# Changes to a nanobody at the helical face of an Hpt domain

The target is an Hpt domain-containing protein from Corallincola, and the binder is a nanobody.

Target sequence: MNTSCLSEETLEKLLADTGIALWPQLRTCFIDEAQSRVEALSNCSNDRQLLLRESHTLCTSGATFGAIVLSECAGRIEGLALAGSPEEINELIAQLERLWQQTQSELLAYQPKEP

Starting nanobody sequence: QVQLVESGGGSVQAGGSLRLSCAASGRISSILLSAWFRQAPGKERENVAVILSSGGSTYYAESVKGRFTISRDNAKNTVYLQMNSLKPEDTAVYYCAALILVPGGGGRSFFPFYWGQGTQVTVSS

This is the structural model for those sequences.
């Protein structure tokens, strides 16, 4: 069973396009963006339009950087944003926060291979 | 959909200056990172400058540090490369690139690095 939060295949495809030397800047870019989105989601459970916008953005940015588990969780929040149960949304946000910590740790440990 | 268009290239004498512009158009949710790359004839494409959306942090290749400055105008979705003290070795096609999140219709979207078509810079000795 694969318990990783990252798709290394997705990361390898991204870095093939940009070059692996750019990884430190790309990683910083994503971590800062994702942190901002997770914080916004934690603080906007009563604002459904903001929930929709922030979760969608995190879902797409996570998918781009191979953060597939985080992206899936954000997508579930997005699906519930407009009309879903506040209790279910809050449970998913708590899950998202935990998944973000694991994802960030894995991103910091990831070492791209030379082609 | 999303397009990056470079401008400002041309021919200059060694020691001269040029300013490149890269305008992004289309539906854009956010721009996470903008960069300039260059490719000289017979060489692999190389990154020369990067600007991050968060905090405006910049990074430069050692060969251009102190001579080139990357900057952006968020209101215009435009990135600039100010190139000073140009050398014949700077002769290349310069490409703008960006990591852009595009608003989706409700599903997951994967948006790789977007690339412009390039602008020629020629520096005569």
């Amino acid at each position: 069973m694969n318990t990783s939060c990252l798709s290394e295949e997705t990361l390898e495809k991204l870095l093939a396009d940009t070059g692996i030397a750019l990884w430190p800047q790309l990683r910083t870019c994503f971590i800062d963006e994702a942190q901002s989105r997770v914080e916004a989601l934690s603080n906007c459970s009563n604002d459904r339009q903001l929930l929709l916008r922030e979760s969608h953005t995190l879902c797409t940015s996570g998918a781009t950087f191979g953060a597939i588990v985080l992206s899936e969780c954000a997508g579930r929040i997005e699906g519930l944003a407009l009309a879903g149960s506040p209790e279910e949304i809050n449970e998913l946000i708590a899950q998202l926060e935990r998944l973000w910590q694991q994802t960030q740790s894995e991103l910091l440990a990831y070492q791209p291979k030379e082609p | 959909q999303v397009q990056l268009v470079e401008s400002g290239g041309g021919s200059v004498q060694a020691g001269g200056s040029l300013r490149l512009s890269c305008a992004a158009s289309g539906r854009i949710s956010s721009i996470l990172l903008s960069a300039w790359f260059r490719q000289a004839p017979g060489k692999e494409r190389e990154n020369v400058a990067v600007i991050l959306s968060s905090g405006g942090s910049t990074y430069y290749a050692e060969s251009v540090k102190g001579r080139f400055t990357i900057s952006r105008d968020n209101a215009k979705n435009t990135v600039y490369l100010q190139m000073n003290s140009l050398k014949p070795e700077d002769t290349a096609v310069y490409y703008c690139a960006a990591l852009i999140l595009v608003p989706g219709g409700g599903g997951r979207s994967f948006f790789p690095f977007y690339w412009g078509q390039g602008t020629q810079v020629t520096v005569s000795s």

The target site is built from helices, and its chemistry is mixed. Apolar side chains such as L22, L26 and F65 lie among acidic ones (D17, D32, E33) and polar ones (Q25, H56, T60). A binder must bury the first group without stranding the second. All structures here are modelled, and each stated effect on binding rests on a computed interface score, not an experiment. Each mutant is compared with the template, the best design so far.

## 1. L99D/R108G

Both changes fall in CDR3. In the template, the starting design, L99 packs against the target's F65, while R108 has no steady target contact. The double mutant is predicted to weaken binding greatly, and the template stays as it is. The model finds no dependable placement for either new residue. A likely reason is that D99 brings a negative charge to an apolar contact, though the loss of R108 may also contribute.

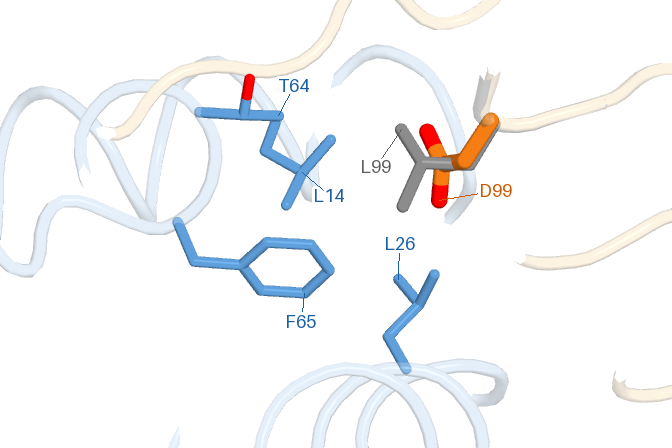
Close-up of L99D laid onto the template's pose, with target residues L14, L26, T64 and F65; the old side chain is gray, the new one orange and the target blue. Throughout, dashed lines are the polar contacts of just the one model drawn; only those that persist from model to model count as bonds in the text.

## 2. G55D/F110D/P112G

G55 lies in CDR2, F110 and P112 in CDR3, and none of them holds a steady target contact. Together the three changes are predicted to strengthen binding, and this mutant becomes the template. D110 now hydrogen-bonds to the target's H56 and T60, whereas D55 and G112 still touch nothing steadily. Elsewhere F37 gains packing on L22, L99 on C29 and F113 on L26. Replacing an idle aromatic ring with an acid that can pair with polar neighbours probably helps, but the three changes are not separated.

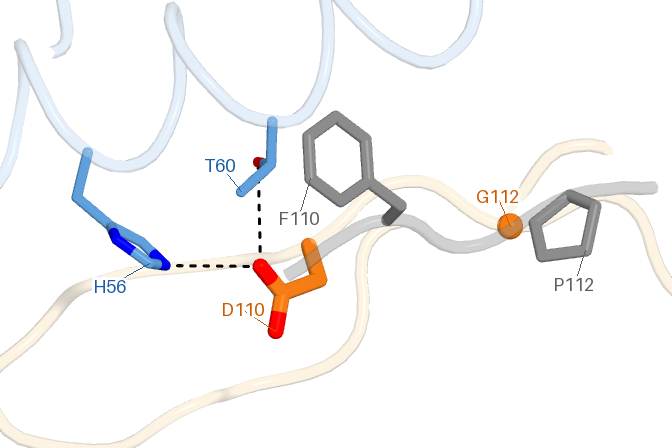
Close-up of F110D and P112G, with the old binder laid onto the new pose and target residues H56 and T60.

## 3. V50Q/Y59Q/L99V

In the template, V50 (CDR2) packs on the target's L22 and Q25, Y59 (CDR2) on Q25, and L99 (CDR3) on C29 and F65. Changing all three is predicted to weaken binding, so the template is kept. Q50 holds the same two neighbours, but Q59 only grazes Q25 and V99 no longer reaches F65. The framework contacts of R45 and W115 with D17 also disappear, while S54 gains a hydrogen bond to D32. The shorter V99 plausibly costs apolar contact, but its share of the loss cannot be isolated.

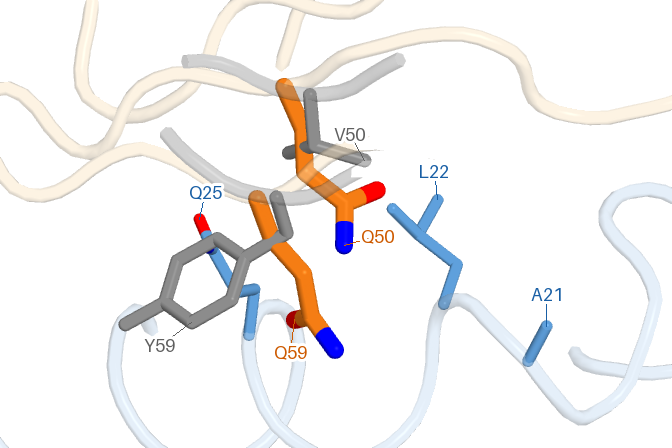
Close-up of V50Q and Y59Q, with target residues A21, L22 and Q25.

## 4. G107Y/F111K

Both residues belong to CDR3. G107 comes only marginally near the target's R53, whereas F111 packs on E33, S61 and F65. The pair of changes is predicted to weaken binding greatly, and the template stands. The whole pose moves: K111 ends up with only a slight contact at D17, and Y107 has no steady partner. R108 loses its packing on H56, and S109 loses its backbone hydrogen bond to T57. Lysine cannot replace the apolar surface that F111 offers F65, which may be what unseats the loop.

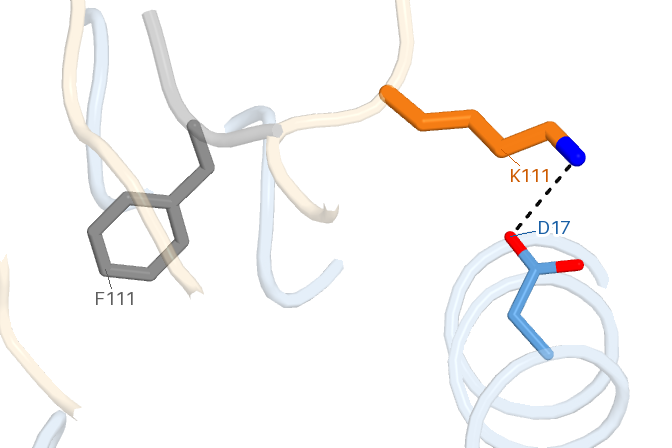
Close-up of F111K, with the old binder laid onto the new pose and target residue D17.

## 5. L33I/L99R/F111P

L33 in CDR1 packs on the target's L22, Q25, L26 and C29. In CDR3, L99 packs on C29 and F65, and F111 on E33, S61 and F65. This triple mutant is predicted to weaken binding greatly and is not carried forward. None of the three new residues has a trustworthy placement, so there are no new contacts to interpret. Placing a positive charge at 99, beside apolar F65, is a plausible contributor; the effects of I33 and P111 remain unresolved.

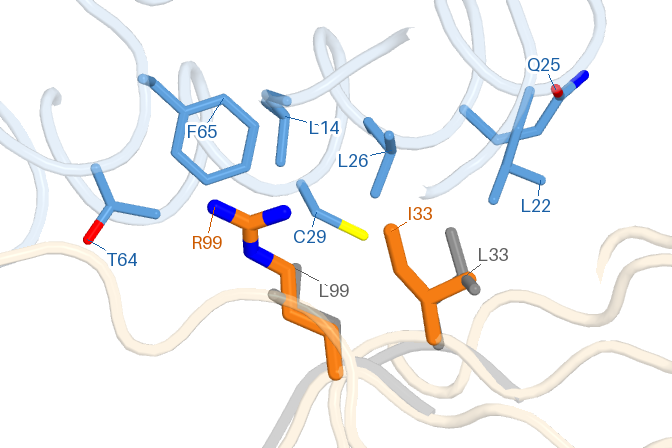
Close-up of L99R and L33I laid onto the template's pose, with target residues L14, L22, Q25, L26, C29, T64 and F65.

## 6. G106S

G106, in CDR3, makes only a fleeting contact with the target's R53. Serine here is predicted to leave binding about the same, and the template does not change. S106 finds no steady target contact of its own. The position probably sits too far from the target for a small hydroxyl group to matter.

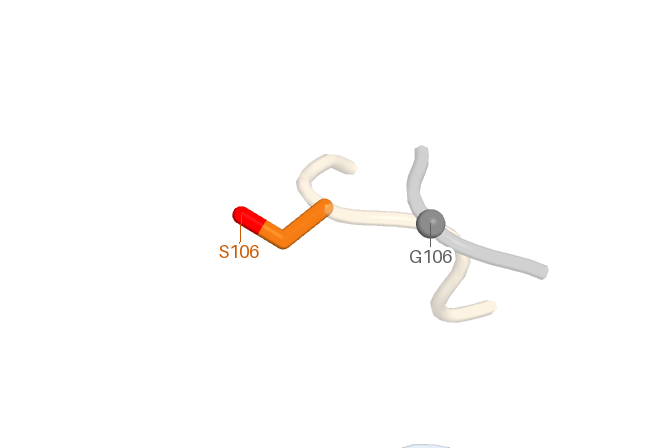
Close-up of G106S, with no target residue close enough to be drawn.

## 7. S54K

S54 lies in CDR2 and has no steady target contact in the template. Its change to lysine is predicted to strengthen binding, and the mutant becomes the new template. K54 forms a salt bridge with the target's D32. As this is the only change, the gain belongs to it, and the pairing of opposite charges is the likely cause.

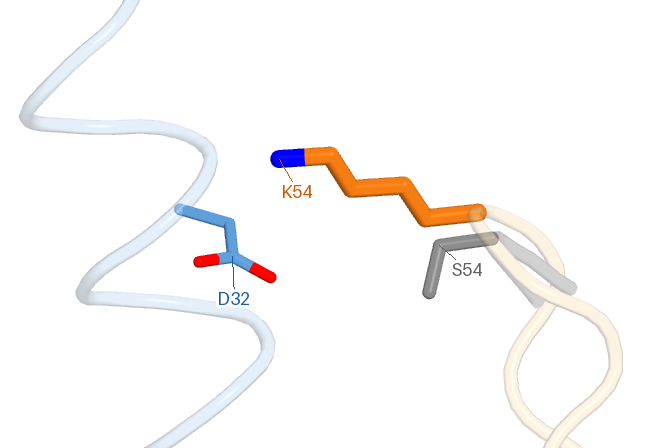
Close-up of S54K, with target residue D32.

## 8. L99I

L99, in CDR3, packs on the target's C29 and F65. Isoleucine is predicted to bind about as well, and the template is retained. I99 keeps both neighbours, as might be expected from a side chain of equal size and similar character. Around it, F111 gains contacts with T60, while W115 loses its hydrogen bond to D17 and F113 its packing on L22.

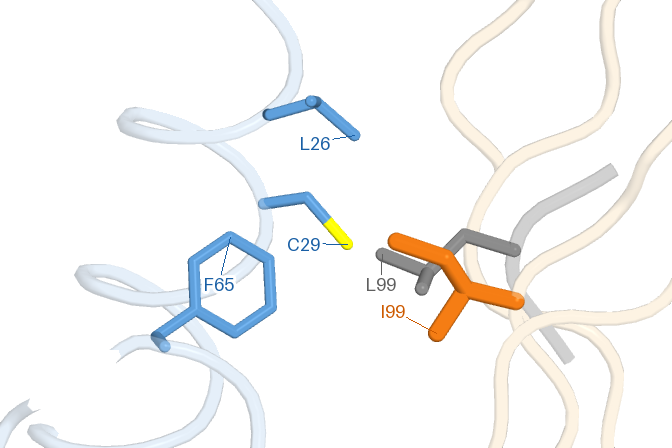
Close-up of L99I, with target residues L26, C29 and F65.

## 9. K54S/D110R/F111Y

Here K54 (CDR2) starts with its salt bridge to the target's D32, D110 (CDR3) with hydrogen bonds to H56 and T60, and F111 (CDR3) with packing on E33, S61 and F65. The triple mutant is predicted to weaken binding, leaving the template in place. S54 and R110 keep only glancing contacts, with D32 and T60 respectively. Y111 still packs on S61 and F65 but leaves E33. The lost polar pairings at 54 and 110 probably account for much of the drop, though their shares are unknown.

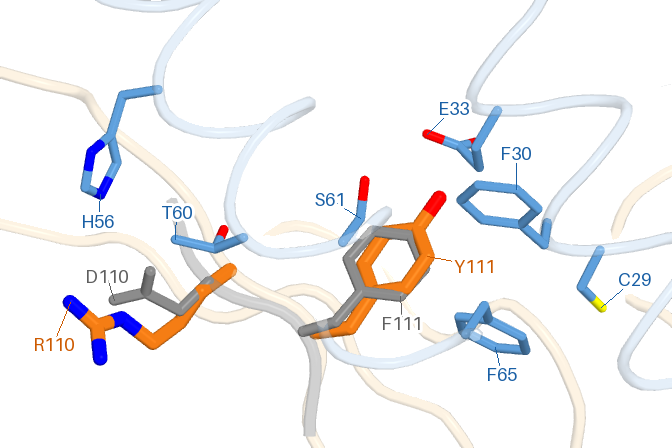
Close-up of F111Y and D110R, with target residues C29, F30, E33, H56, T60, S61 and F65.

## 10. L52F/K54E

Both changes are in CDR2, where L52 packs on the target's Q25 and K54 forms its salt bridge with D32. The double mutant is predicted to weaken binding greatly, and the template is unchanged. F52 packs on Q25 and also C29, so contact there is not lost. E54, however, puts a negative charge close to negative D32. Repulsion between them is the likelier cause, although L52F is not tested alone.

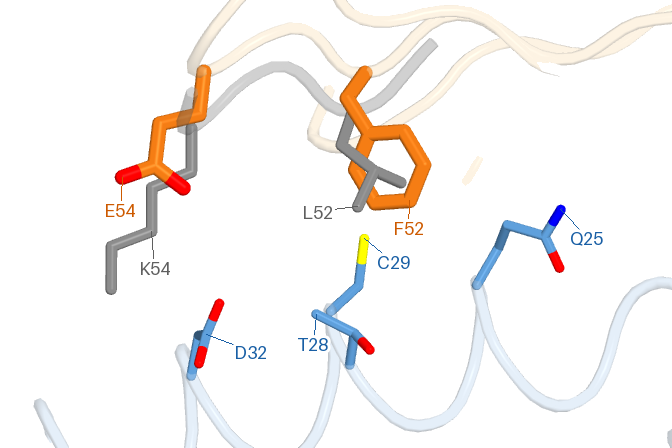
Close-up of L52F and K54E, with target residues Q25, T28, C29 and D32.

## 11. L33Y/R108A

L33 (CDR1) packs on the target's Q25, L26 and C29, and R108 (CDR3) on R53 and H56. Changing both is predicted to weaken binding greatly; the template remains. Y33 still meets L26 and C29 but not Q25, and A108 keeps only H56. V50 and L52 also lose their packing on Q25. The bulkier, more polar tyrosine may disturb its neighbours, but the shortened residue 108 could matter too.

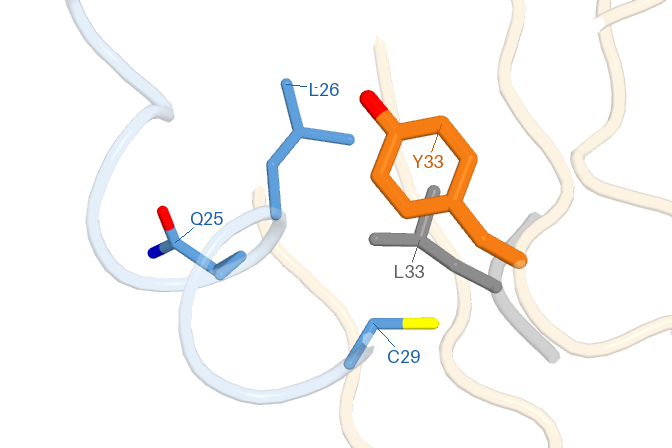
Close-up of L33Y, with target residues Q25, L26 and C29.

## 12. L52F/L101Y/F111S

L52 (CDR2) packs on the target's Q25. In CDR3, L101 skims E33, R37 and T57, and F111 packs on E33, S61 and F65. With all three changed, binding is predicted to weaken greatly, and the template holds. F52 packs on Q25 and C29, and Y101 gains packing on T57 and S61, but S111 only brushes T60 and T64. The pose shifts, and L33 and L99 lose apolar contacts. Small, polar serine probably leaves F65 uncovered, a loss the new contacts do not repay.

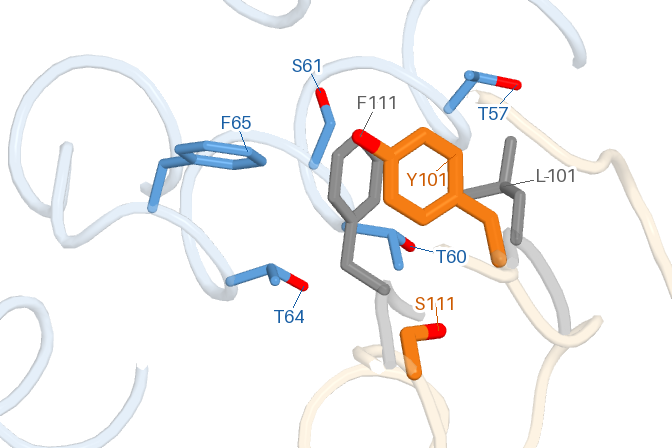
Close-up of F111S and L101Y, with the old binder laid onto the new pose and target residues T57, T60, S61, T64 and F65.

## 13. Y59T/F111L

Y59 (CDR2) packs on the target's Q25, and F111 (CDR3) on E33, S61 and F65. The two changes together are predicted to strengthen binding, and this mutant becomes the template. T59 hydrogen-bonds to Q25. L111 packs on S61 and F65, and its backbone hydrogen-bonds to T64. Leucine keeps apolar cover on F65 with less bulk, which may help, but the benefit cannot be divided between the two positions.

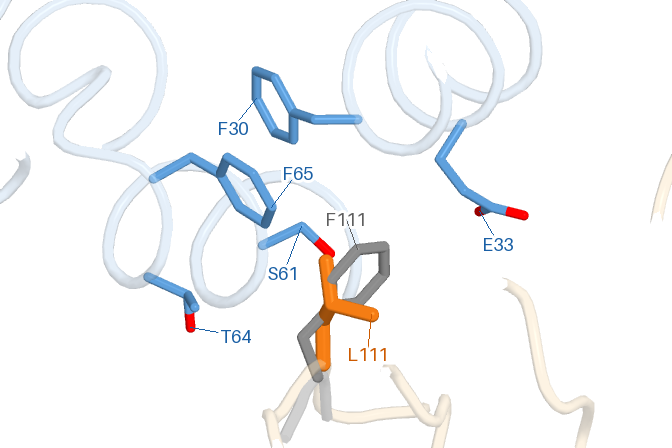
Close-up of F111L, with target residues F30, E33, S61, T64 and F65.

## 14. L32G/L101I

L32, in CDR1, packs on the target's C29 and E33; L101, in CDR3, lies loosely against E33, R37, T57 and S61. This double mutant is predicted to weaken binding, so the template is kept. G32 has almost no contact left, while I101 packs on E33. R108 gains a salt bridge with E78, but the backbone hydrogen bonds of S109 to T60 and L111 to T64 are lost. The missing side chain at 32 is a reasonable explanation, with some doubt because L101 changes too.

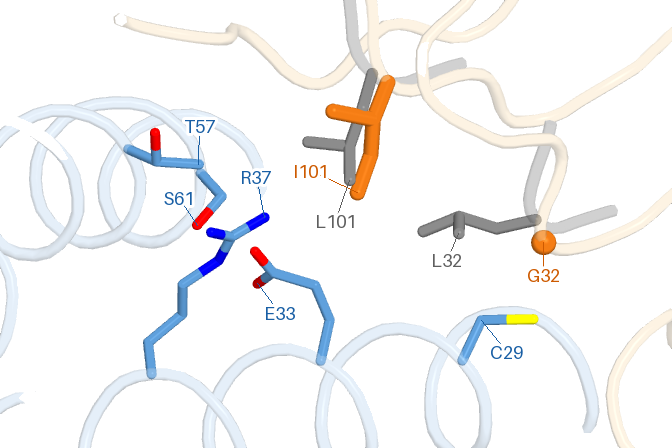
Close-up of L101I and L32G, with target residues C29, E33, R37, T57 and S61.

## 15. L99F

L99 again packs on the target's C29 and F65. Phenylalanine, the only change, is predicted to weaken binding, and the template stays. F99 packs on L26 and F65 but gives up C29, and L111 loses its own packing on F65. The larger ring probably crowds its neighbour, so being apolar is not sufficient here.

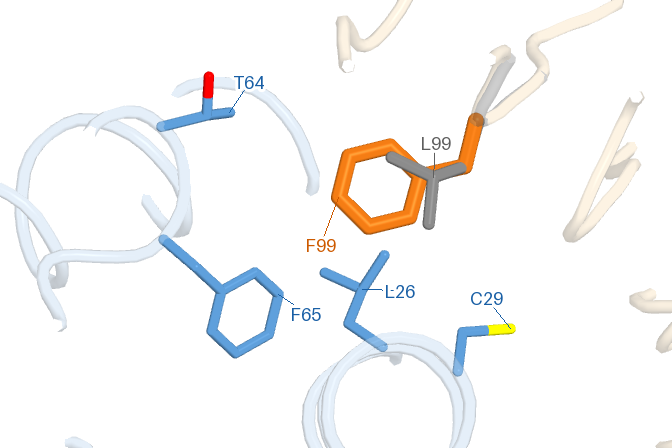
Close-up of L99F, with target residues L26, C29, T64 and F65.

## 16. L32W

L32 packs on the target's C29 and E33. Tryptophan is predicted to leave binding about the same, and the template is not replaced. W32 keeps both contacts and adds T57 and S61. Meanwhile K54 exchanges its salt bridge with D32 for a hydrogen bond to S36, and F37 loses T18. Gains and losses may simply offset each other.

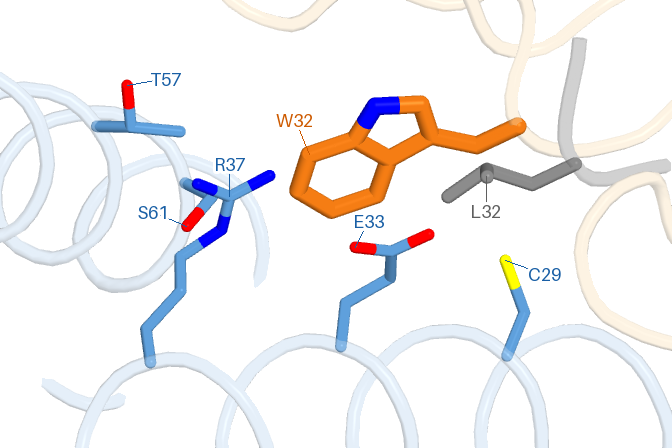
Close-up of L32W, with target residues C29, E33, R37, T57 and S61.

## The final design

The best design is the Y59T/F111L mutant, which also carries G55D, F110D, P112G and S54K. It is predicted to bind far more strongly than the starting design.

Final nanobody sequence: QVQLVESGGGSVQAGGSLRLSCAASGRISSILLSAWFRQAPGKERENVAVILSKDGSTTYAESVKGRFTISRDNAKNTVYLQMNSLKPEDTAVYYCAALILVPGGGGRSDLGFYWGQGTQVTVSS

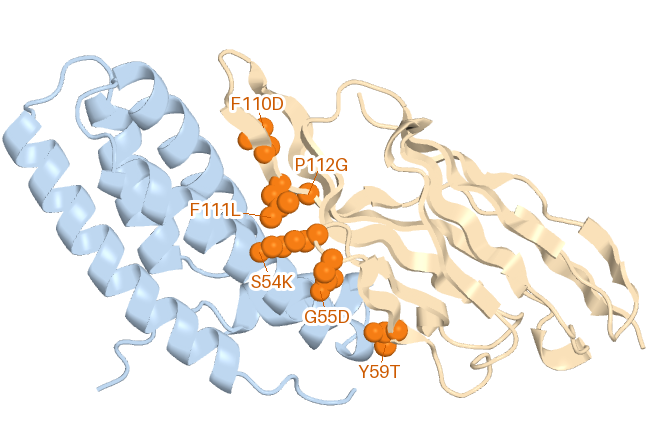
The whole final complex, with the target pale blue, the binder pale orange and the side chains that differ from the start shown as orange spheres.

## What this target wants from a binder

The predictions favor an apolar core flanked by well-matched polar contacts. At 99, beside C29 and F65, leucine or isoleucine serves equally well; phenylalanine is disfavored, and the mutants with aspartate or arginine there fare very badly, though always alongside other changes. Position 111 appears to need an apolar side chain over F65, with leucine the best supported; lysine, serine and proline all occur in much weaker mutants. Leucine at 33 covers L22, Q25, L26 and C29, and no mutant that replaces it does well. Position 32 tolerates leucine or tryptophan, while glycine looks too small.

Around this core, charge matters. Lysine at 54 suits D32, the clearest single gain, and glutamate there is best avoided. Aspartate at 110 suits H56 and T60, and threonine at 59 suits Q25, but both arrive with other changes, so their individual value is likely rather than shown. Position 106 offers little to gain from serine. Whether any of these designs binds in reality remains unknown.